Tuning a helical minibinder against a Haloarcula STAS/SEC14 protein

The target is a STAS/SEC14 domain-containing protein from an unclassified Haloarcula, possibly a single domain of it. Its site consists mainly of two helical stretches and the loops leading into them, with a mixture of nonpolar and charged side chains.

Target sequence: MSATESVQNWDVRIEDNTVVVELPENIKFDQQTGEKINQQFFVATGQTHVESVLTLLRVEEPLSSGLFEEVKRGANKAAVDGATRWAIYFQEKIKGMAFESNIEGLETKVFENEQRARDWVY

Starting binder, 77 residues: SSEDLEKYVELMKYVFEEVERRAKTMNEEERERLIEEKFRYLEEQGKKMGIAAEDVYFYLKAIKKNLEKFIEKLVEQ

The structures here are computed rather than measured, so every effect on binding is a prediction. The binder meets the site with helices 1 and 3. Each trial mutates the reference, meaning the best design so far, and only an improvement replaces it.

Trial 1 makes F16G in helix 1, where the phenylalanine rests against target K93 and M97. Against the reference, F16G likely loses heavily on binding. The model no longer places the binder with confidence. Glycine removes the whole side chain and favors helices poorly, and either could account for the loss.

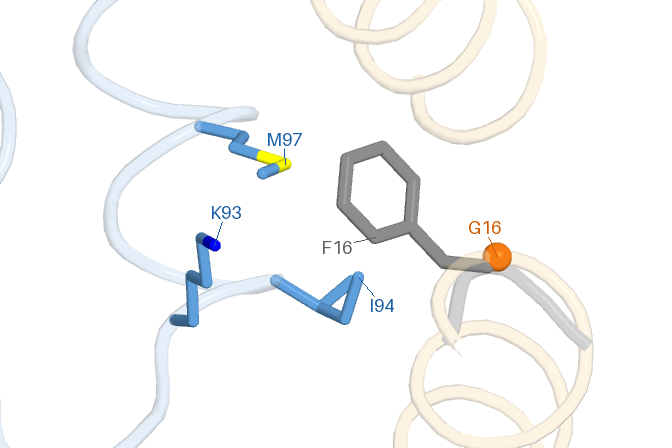
F16G laid onto the reference pose near target K93, I94 and M97, with the old side chain gray, the new residue orange and target residues blue. Dashes in these pictures mark polar contacts in a single prediction; the text goes by what most predictions agree on, which may be fewer bonds.

Trial 2, E20M, replaces a helix 1 glutamate that forms a salt bridge with target K93. The call on predicted binding is worse. Methionine finds no lasting contact, and although binder I63 now reaches target M97, that apparently does not repay the lost charge pair.

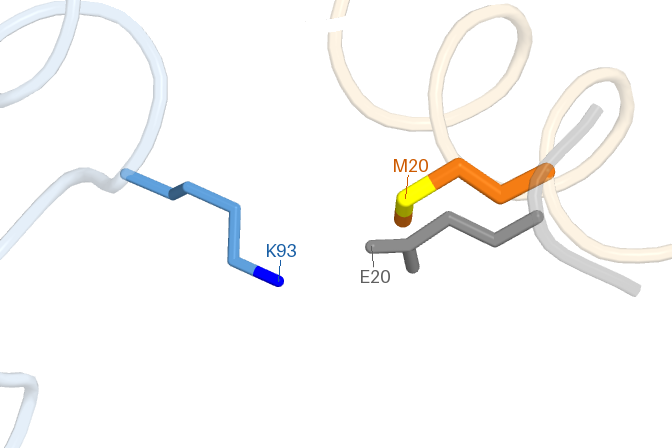
E20M beside target K93.

Trial 3 makes K13R at a helix 1 lysine that only grazes target E92 and I94. The binding outlook is predicted to be positive, and K13R enters the reference. Arginine forms a salt bridge with E92 and lies against I94, probably helped by its longer reach and broad charged group. Elsewhere, binder Y59 gains contact with target F68, and binder E10 no longer sits near the like charge of target E92.

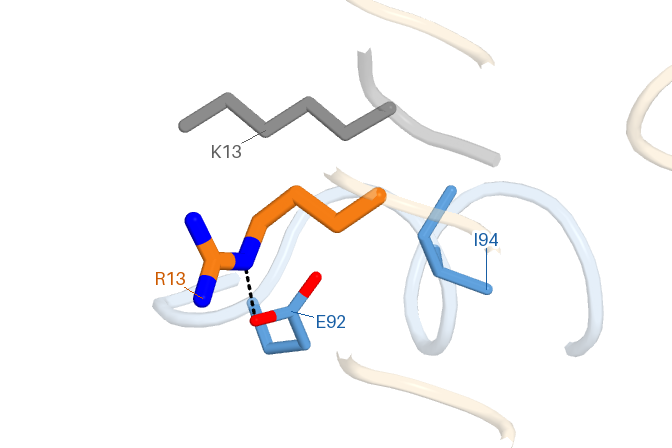
K13R with target E92 and I94.

Trial 4 is S2R/V9P, both in helix 1. S2 hydrogen-bonds to target E61, and V9 nestles against target E92, I94 and K95. Modeling suggests that the binder loses much of its affinity. No reliable pose emerges. Proline lacks the backbone amide hydrogen that a helix uses, making it the natural suspect, but its effect cannot be separated from that of S2R.

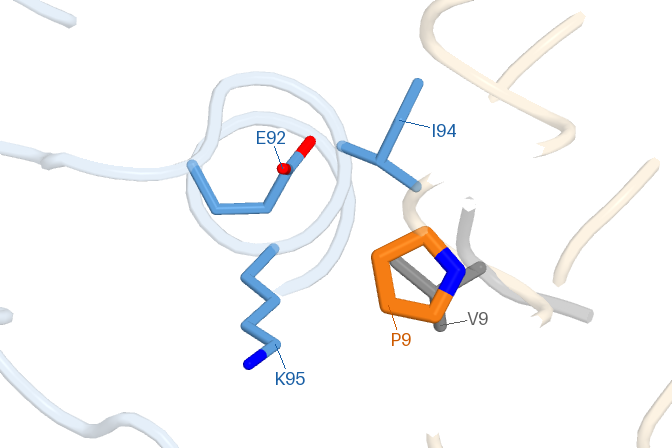
V9P laid onto the reference pose, with target E92, I94 and K95.

Trial 5 changes the same valine alone, as V9W. Carrying it, the binder is predicted to interact far more weakly than the reference does. Its placement again becomes uncertain. The space beside target I94 plausibly fits a compact side chain but not a bulky indole.

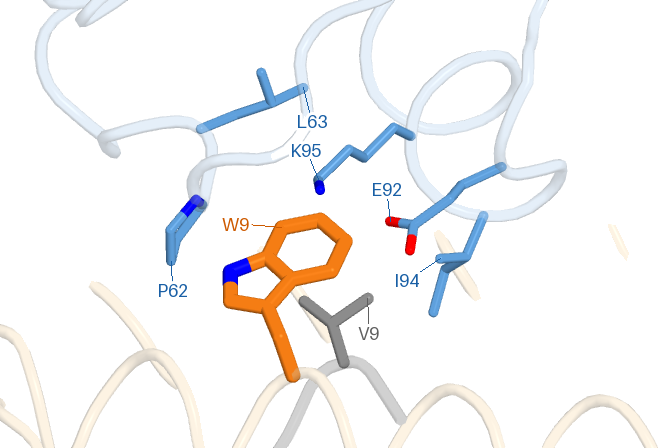
V9W with target P62, L63, E92, I94 and K95.

Trial 6 makes L5V/F16Y in helix 1, where L5 touches target P62 and F16 covers target K93, I94 and M97. Against the reference, the pair is expected to lose on binding by a wide margin. V5 still touches P62, but Y16 keeps only M97, and binder Y59 loses its packing with target L63 and F68. The added hydroxyl may fit badly, or the shorter valine may shift the helix.

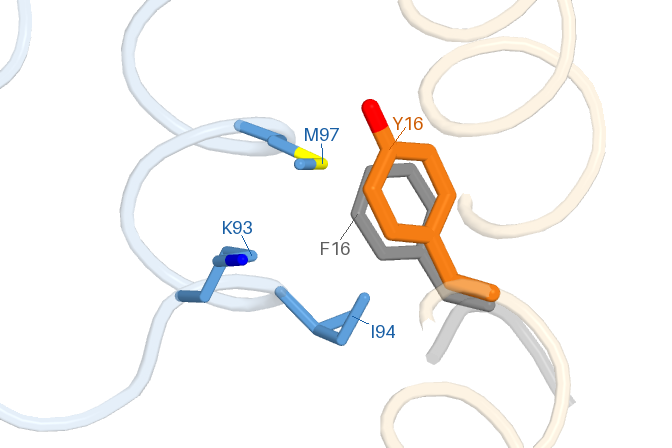
F16Y with target K93, I94 and M97.

Trial 7, E54S, alters a helix 3 glutamate that leans on target S65. The predicted result is worse binding. Serine hardly reaches S65. Binder F58 gains contact with target A98, but binder D55 and Y59 lose packing with target S64 and F68, respectively. Position 54 seems to need enough length to keep this part of the helix seated.

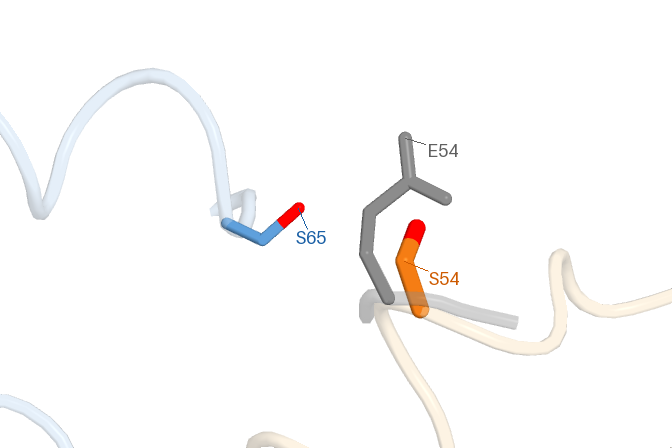
E54S beside target S65.

Trial 8 is Y59L/N66L in helix 3. Y59 hydrogen-bonds to the backbone of target L63 and sits among target L63, F68, I94 and A98, while N66 touches target M97. The computed binding outlook is strongly negative. The model settles on no trustworthy pose. Leucine can supply neither the tyrosine's hydrogen bond nor its flat ring, a likely cause, though N66L may contribute.

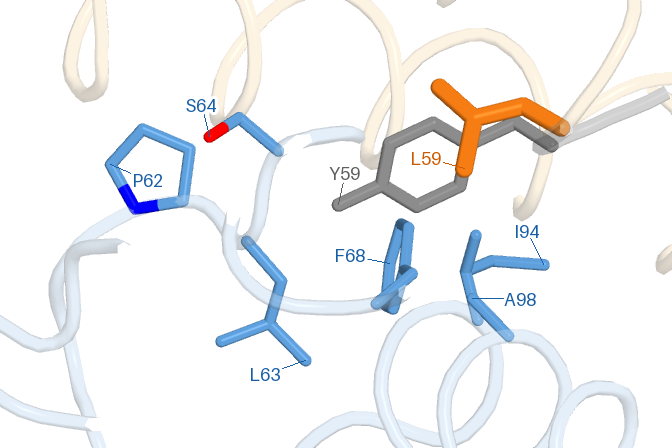
Y59L laid onto the reference pose, with target L63, F68, I94 and A98 among the residues drawn.

Trial 9 makes F58Y/K69R, also in helix 3. F58 lies against target S65 and F68, and binder K69 forms a salt bridge with target E100. Modeling suggests that the binder gains affinity, and both mutations are carried forward. Y58 keeps the old contacts, extends to target K72 and N102, and hydrogen-bonds to target E69 and K72, while R69 preserves the bridge. The hydroxyl appears to suit this polar rim, although the trial does not isolate it. The gain comes even though binder K61 now lies near the like charge of target K72.

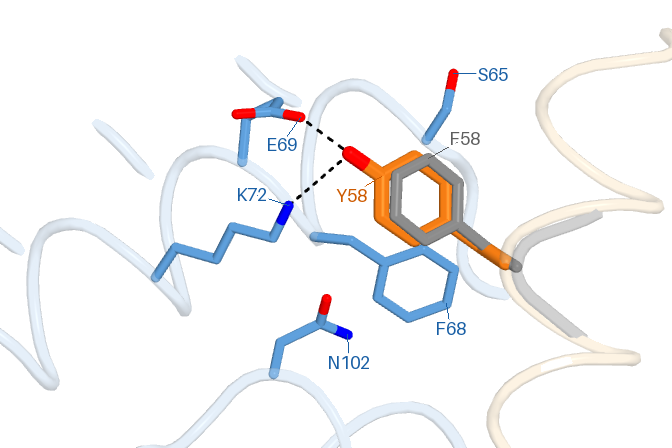
F58Y with target S65, F68, E69, K72 and N102.

Trial 10 is E6F/Y59F. E6, in helix 1, touches target P62 and forms a salt bridge with target K95, while Y59 bonds to the target L63 backbone amid nonpolar neighbors. With these mutations, the modeled interaction is far weaker than that of the reference. No dependable pose remains. Each change removes a specific polar pairing that may hold its helix in register, so either or both could be responsible.

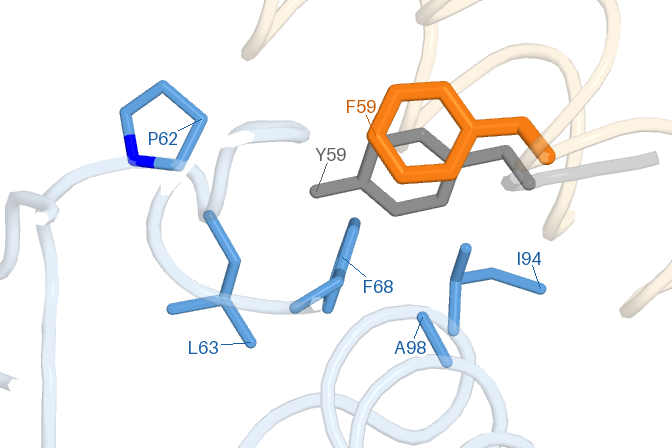
Y59F laid onto the reference pose, with target P62, L63, F68, I94 and A98.

Trial 11, A53P, changes a helix 3 alanine with no persistent target contact. Against the reference, it is predicted to tie on binding, and it is not kept. Proline makes no persistent contact either. It is probably tolerated because it falls near the start of the helix, where the missing amide hydrogen matters little.

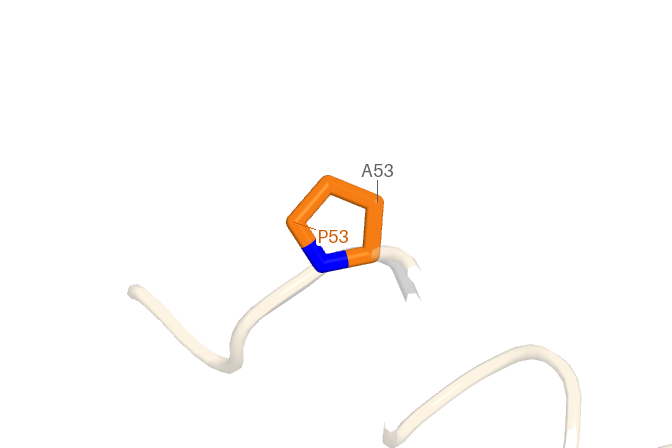
A53P, with no target residue close enough to be drawn.

Trial 12 makes M12L/R69K. M12, in helix 1, touches target I94, and R69 pairs with target E100. The call is no real difference in predicted binding, so the reference stands. Leucine retains the I94 contact and lysine the salt bridge. Unless the two effects cancel, either positive residue serves at position 69, which points to F58Y as the likelier source of the gain in trial 9.

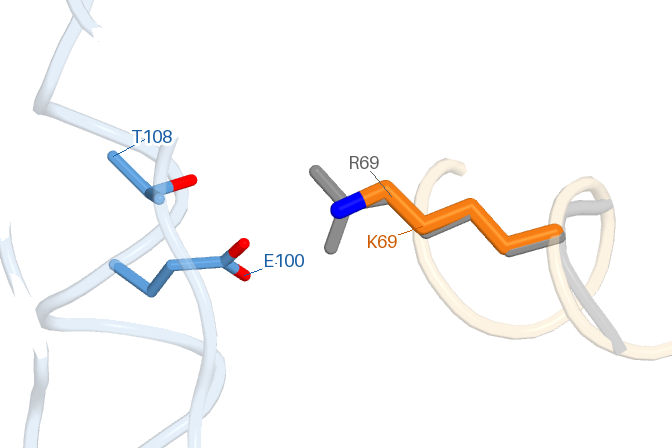
R69K with target E100 and T108.

Trial 13 is E17D/E54L. E17, in helix 1, forms a salt bridge with target K93, and E54 both touches and hydrogen-bonds to target S65. The modeled binding outlook is positive, and the pair joins the reference. D17 keeps the bridge, while L54 rests against S65 without the hydrogen bond. Leucine may offer the bulk that serine lacked while removing a negative charge near target E69. The contacts show no clear gain, however, and neither mutation can be credited alone.

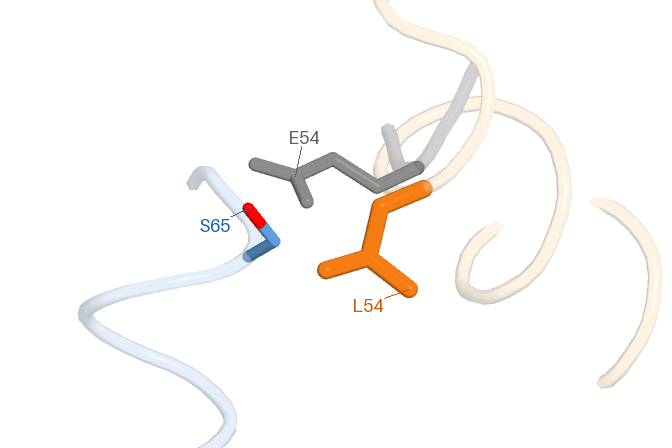
E54L beside target S65.

Trial 14 makes F16R/N66Y. Both original residues touch target M97, and F16 also meets target K93. Modeling suggests a large loss of affinity. The binder cannot be positioned reliably. Arginine would bring positive charge next to K93 in place of a nonpolar ring, and tyrosine may crowd M97.

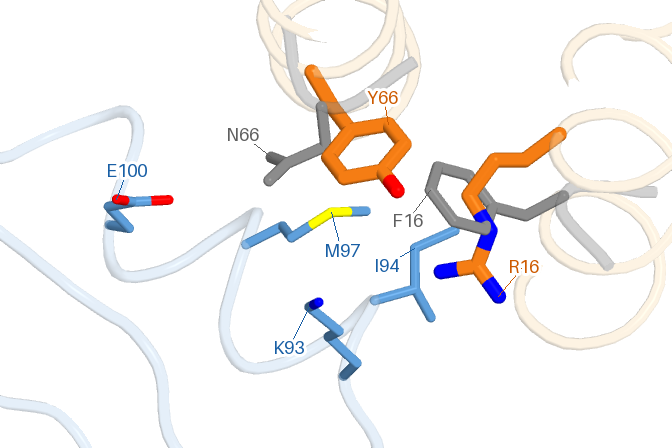
F16R/N66Y with target K93, I94, M97 and E100.

Trial 15 is M12Q/V75A. M12 lies against target I94, whereas V75, in helix 3, has no stable target contact. Carrying both, the binder is expected to bind more weakly than the reference. Q12 still touches I94, but binder A62 and I63 lose contact with target M97 and I94, respectively. A polar amide may unsettle this nonpolar cluster, though V75A could also act indirectly.

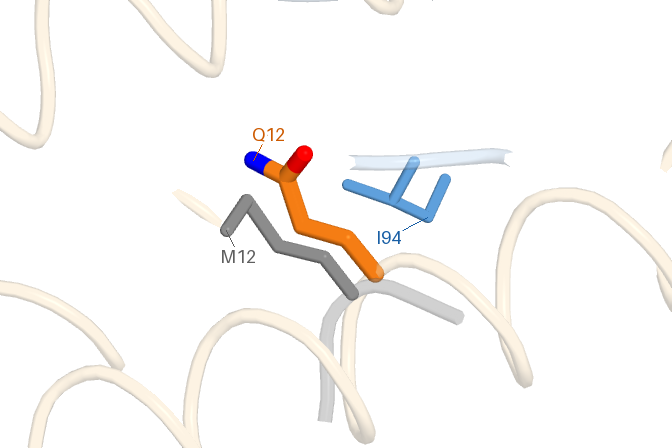
M12Q beside target I94.

Trial 16, S2N/M12Q, combines the same replacement of M12 with a change at S2, which now only brushes target P62. Against the reference, the pair is predicted to lose on binding. N2 settles against P62 and binder E6 loses its contact there, while Q12 scarcely reaches target I94. Glutamine is the common factor in this loss and the previous one.

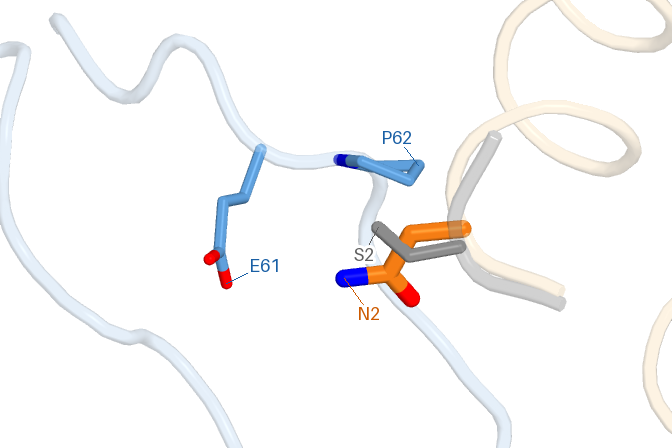
S2N with target E61 and P62.

Trial 17 makes S2N alone, at that same lightly engaged serine. The call on predicted binding is no difference, and the reference is unchanged. Asparagine again contacts target P62, to no evident benefit. The loss in trial 16 therefore most likely belongs to M12Q, consistent with target I94 preferring a nonpolar partner.

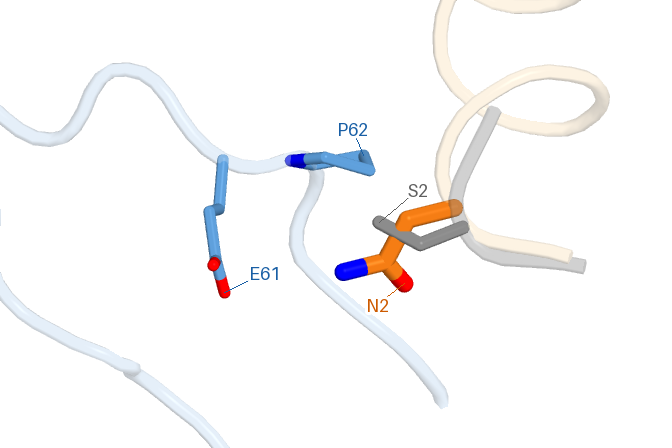
S2N as a single mutation, with target E61 and P62.

The best design is the one from trial 13. It carries K13R/E17D/E54L/F58Y/K69R, has a confidently modeled interface, and is predicted to bind far better than the start.

Final sequence: SSEDLEKYVELMRYVFDEVERRAKTMNEEERERLIEEKFRYLEEQGKKMGIAALDVYYYLKAIKKNLERFIEKLVEQ

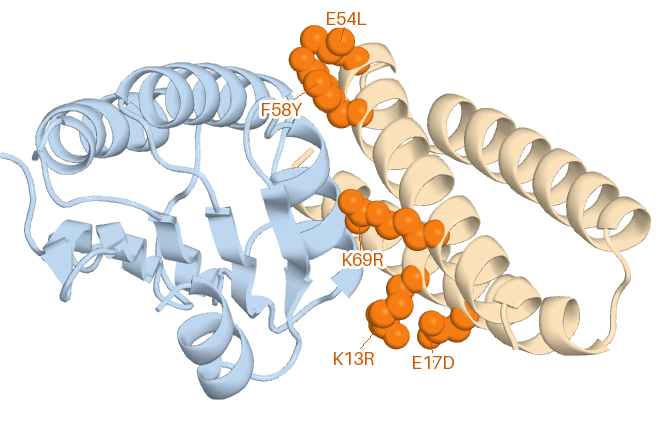
The final complex, with the target pale blue, the binder pale orange and the side chains that differ from the start as orange spheres.

The predictions favor a binder that covers target I94, M97, A98 and F68 with closely fitted, largely nonpolar side chains. On helix 1, that means compact valine at 9, methionine or probably leucine at 12, and phenylalanine at 16. On helix 3, they favor tyrosine at 59 to reach the target L63 backbone, tyrosine at 58 to reach target E69 and K72, and a side chain larger than serine, such as leucine, at 54. The support for both tyrosines and the leucines comes from paired mutations.

Around this core, the predictions favor complementary charges: binder E6 against target K95, R13 against target E92, an acid at 17 against target K93, and lysine or arginine at 69 against target E100. Binder E20 is also worth keeping, although its salt bridge is absent from the final model. The changes to avoid are removing the ring at 16, adding great bulk at 9, placing a polar amide at 12 and, less certainly, putting proline within helix 1.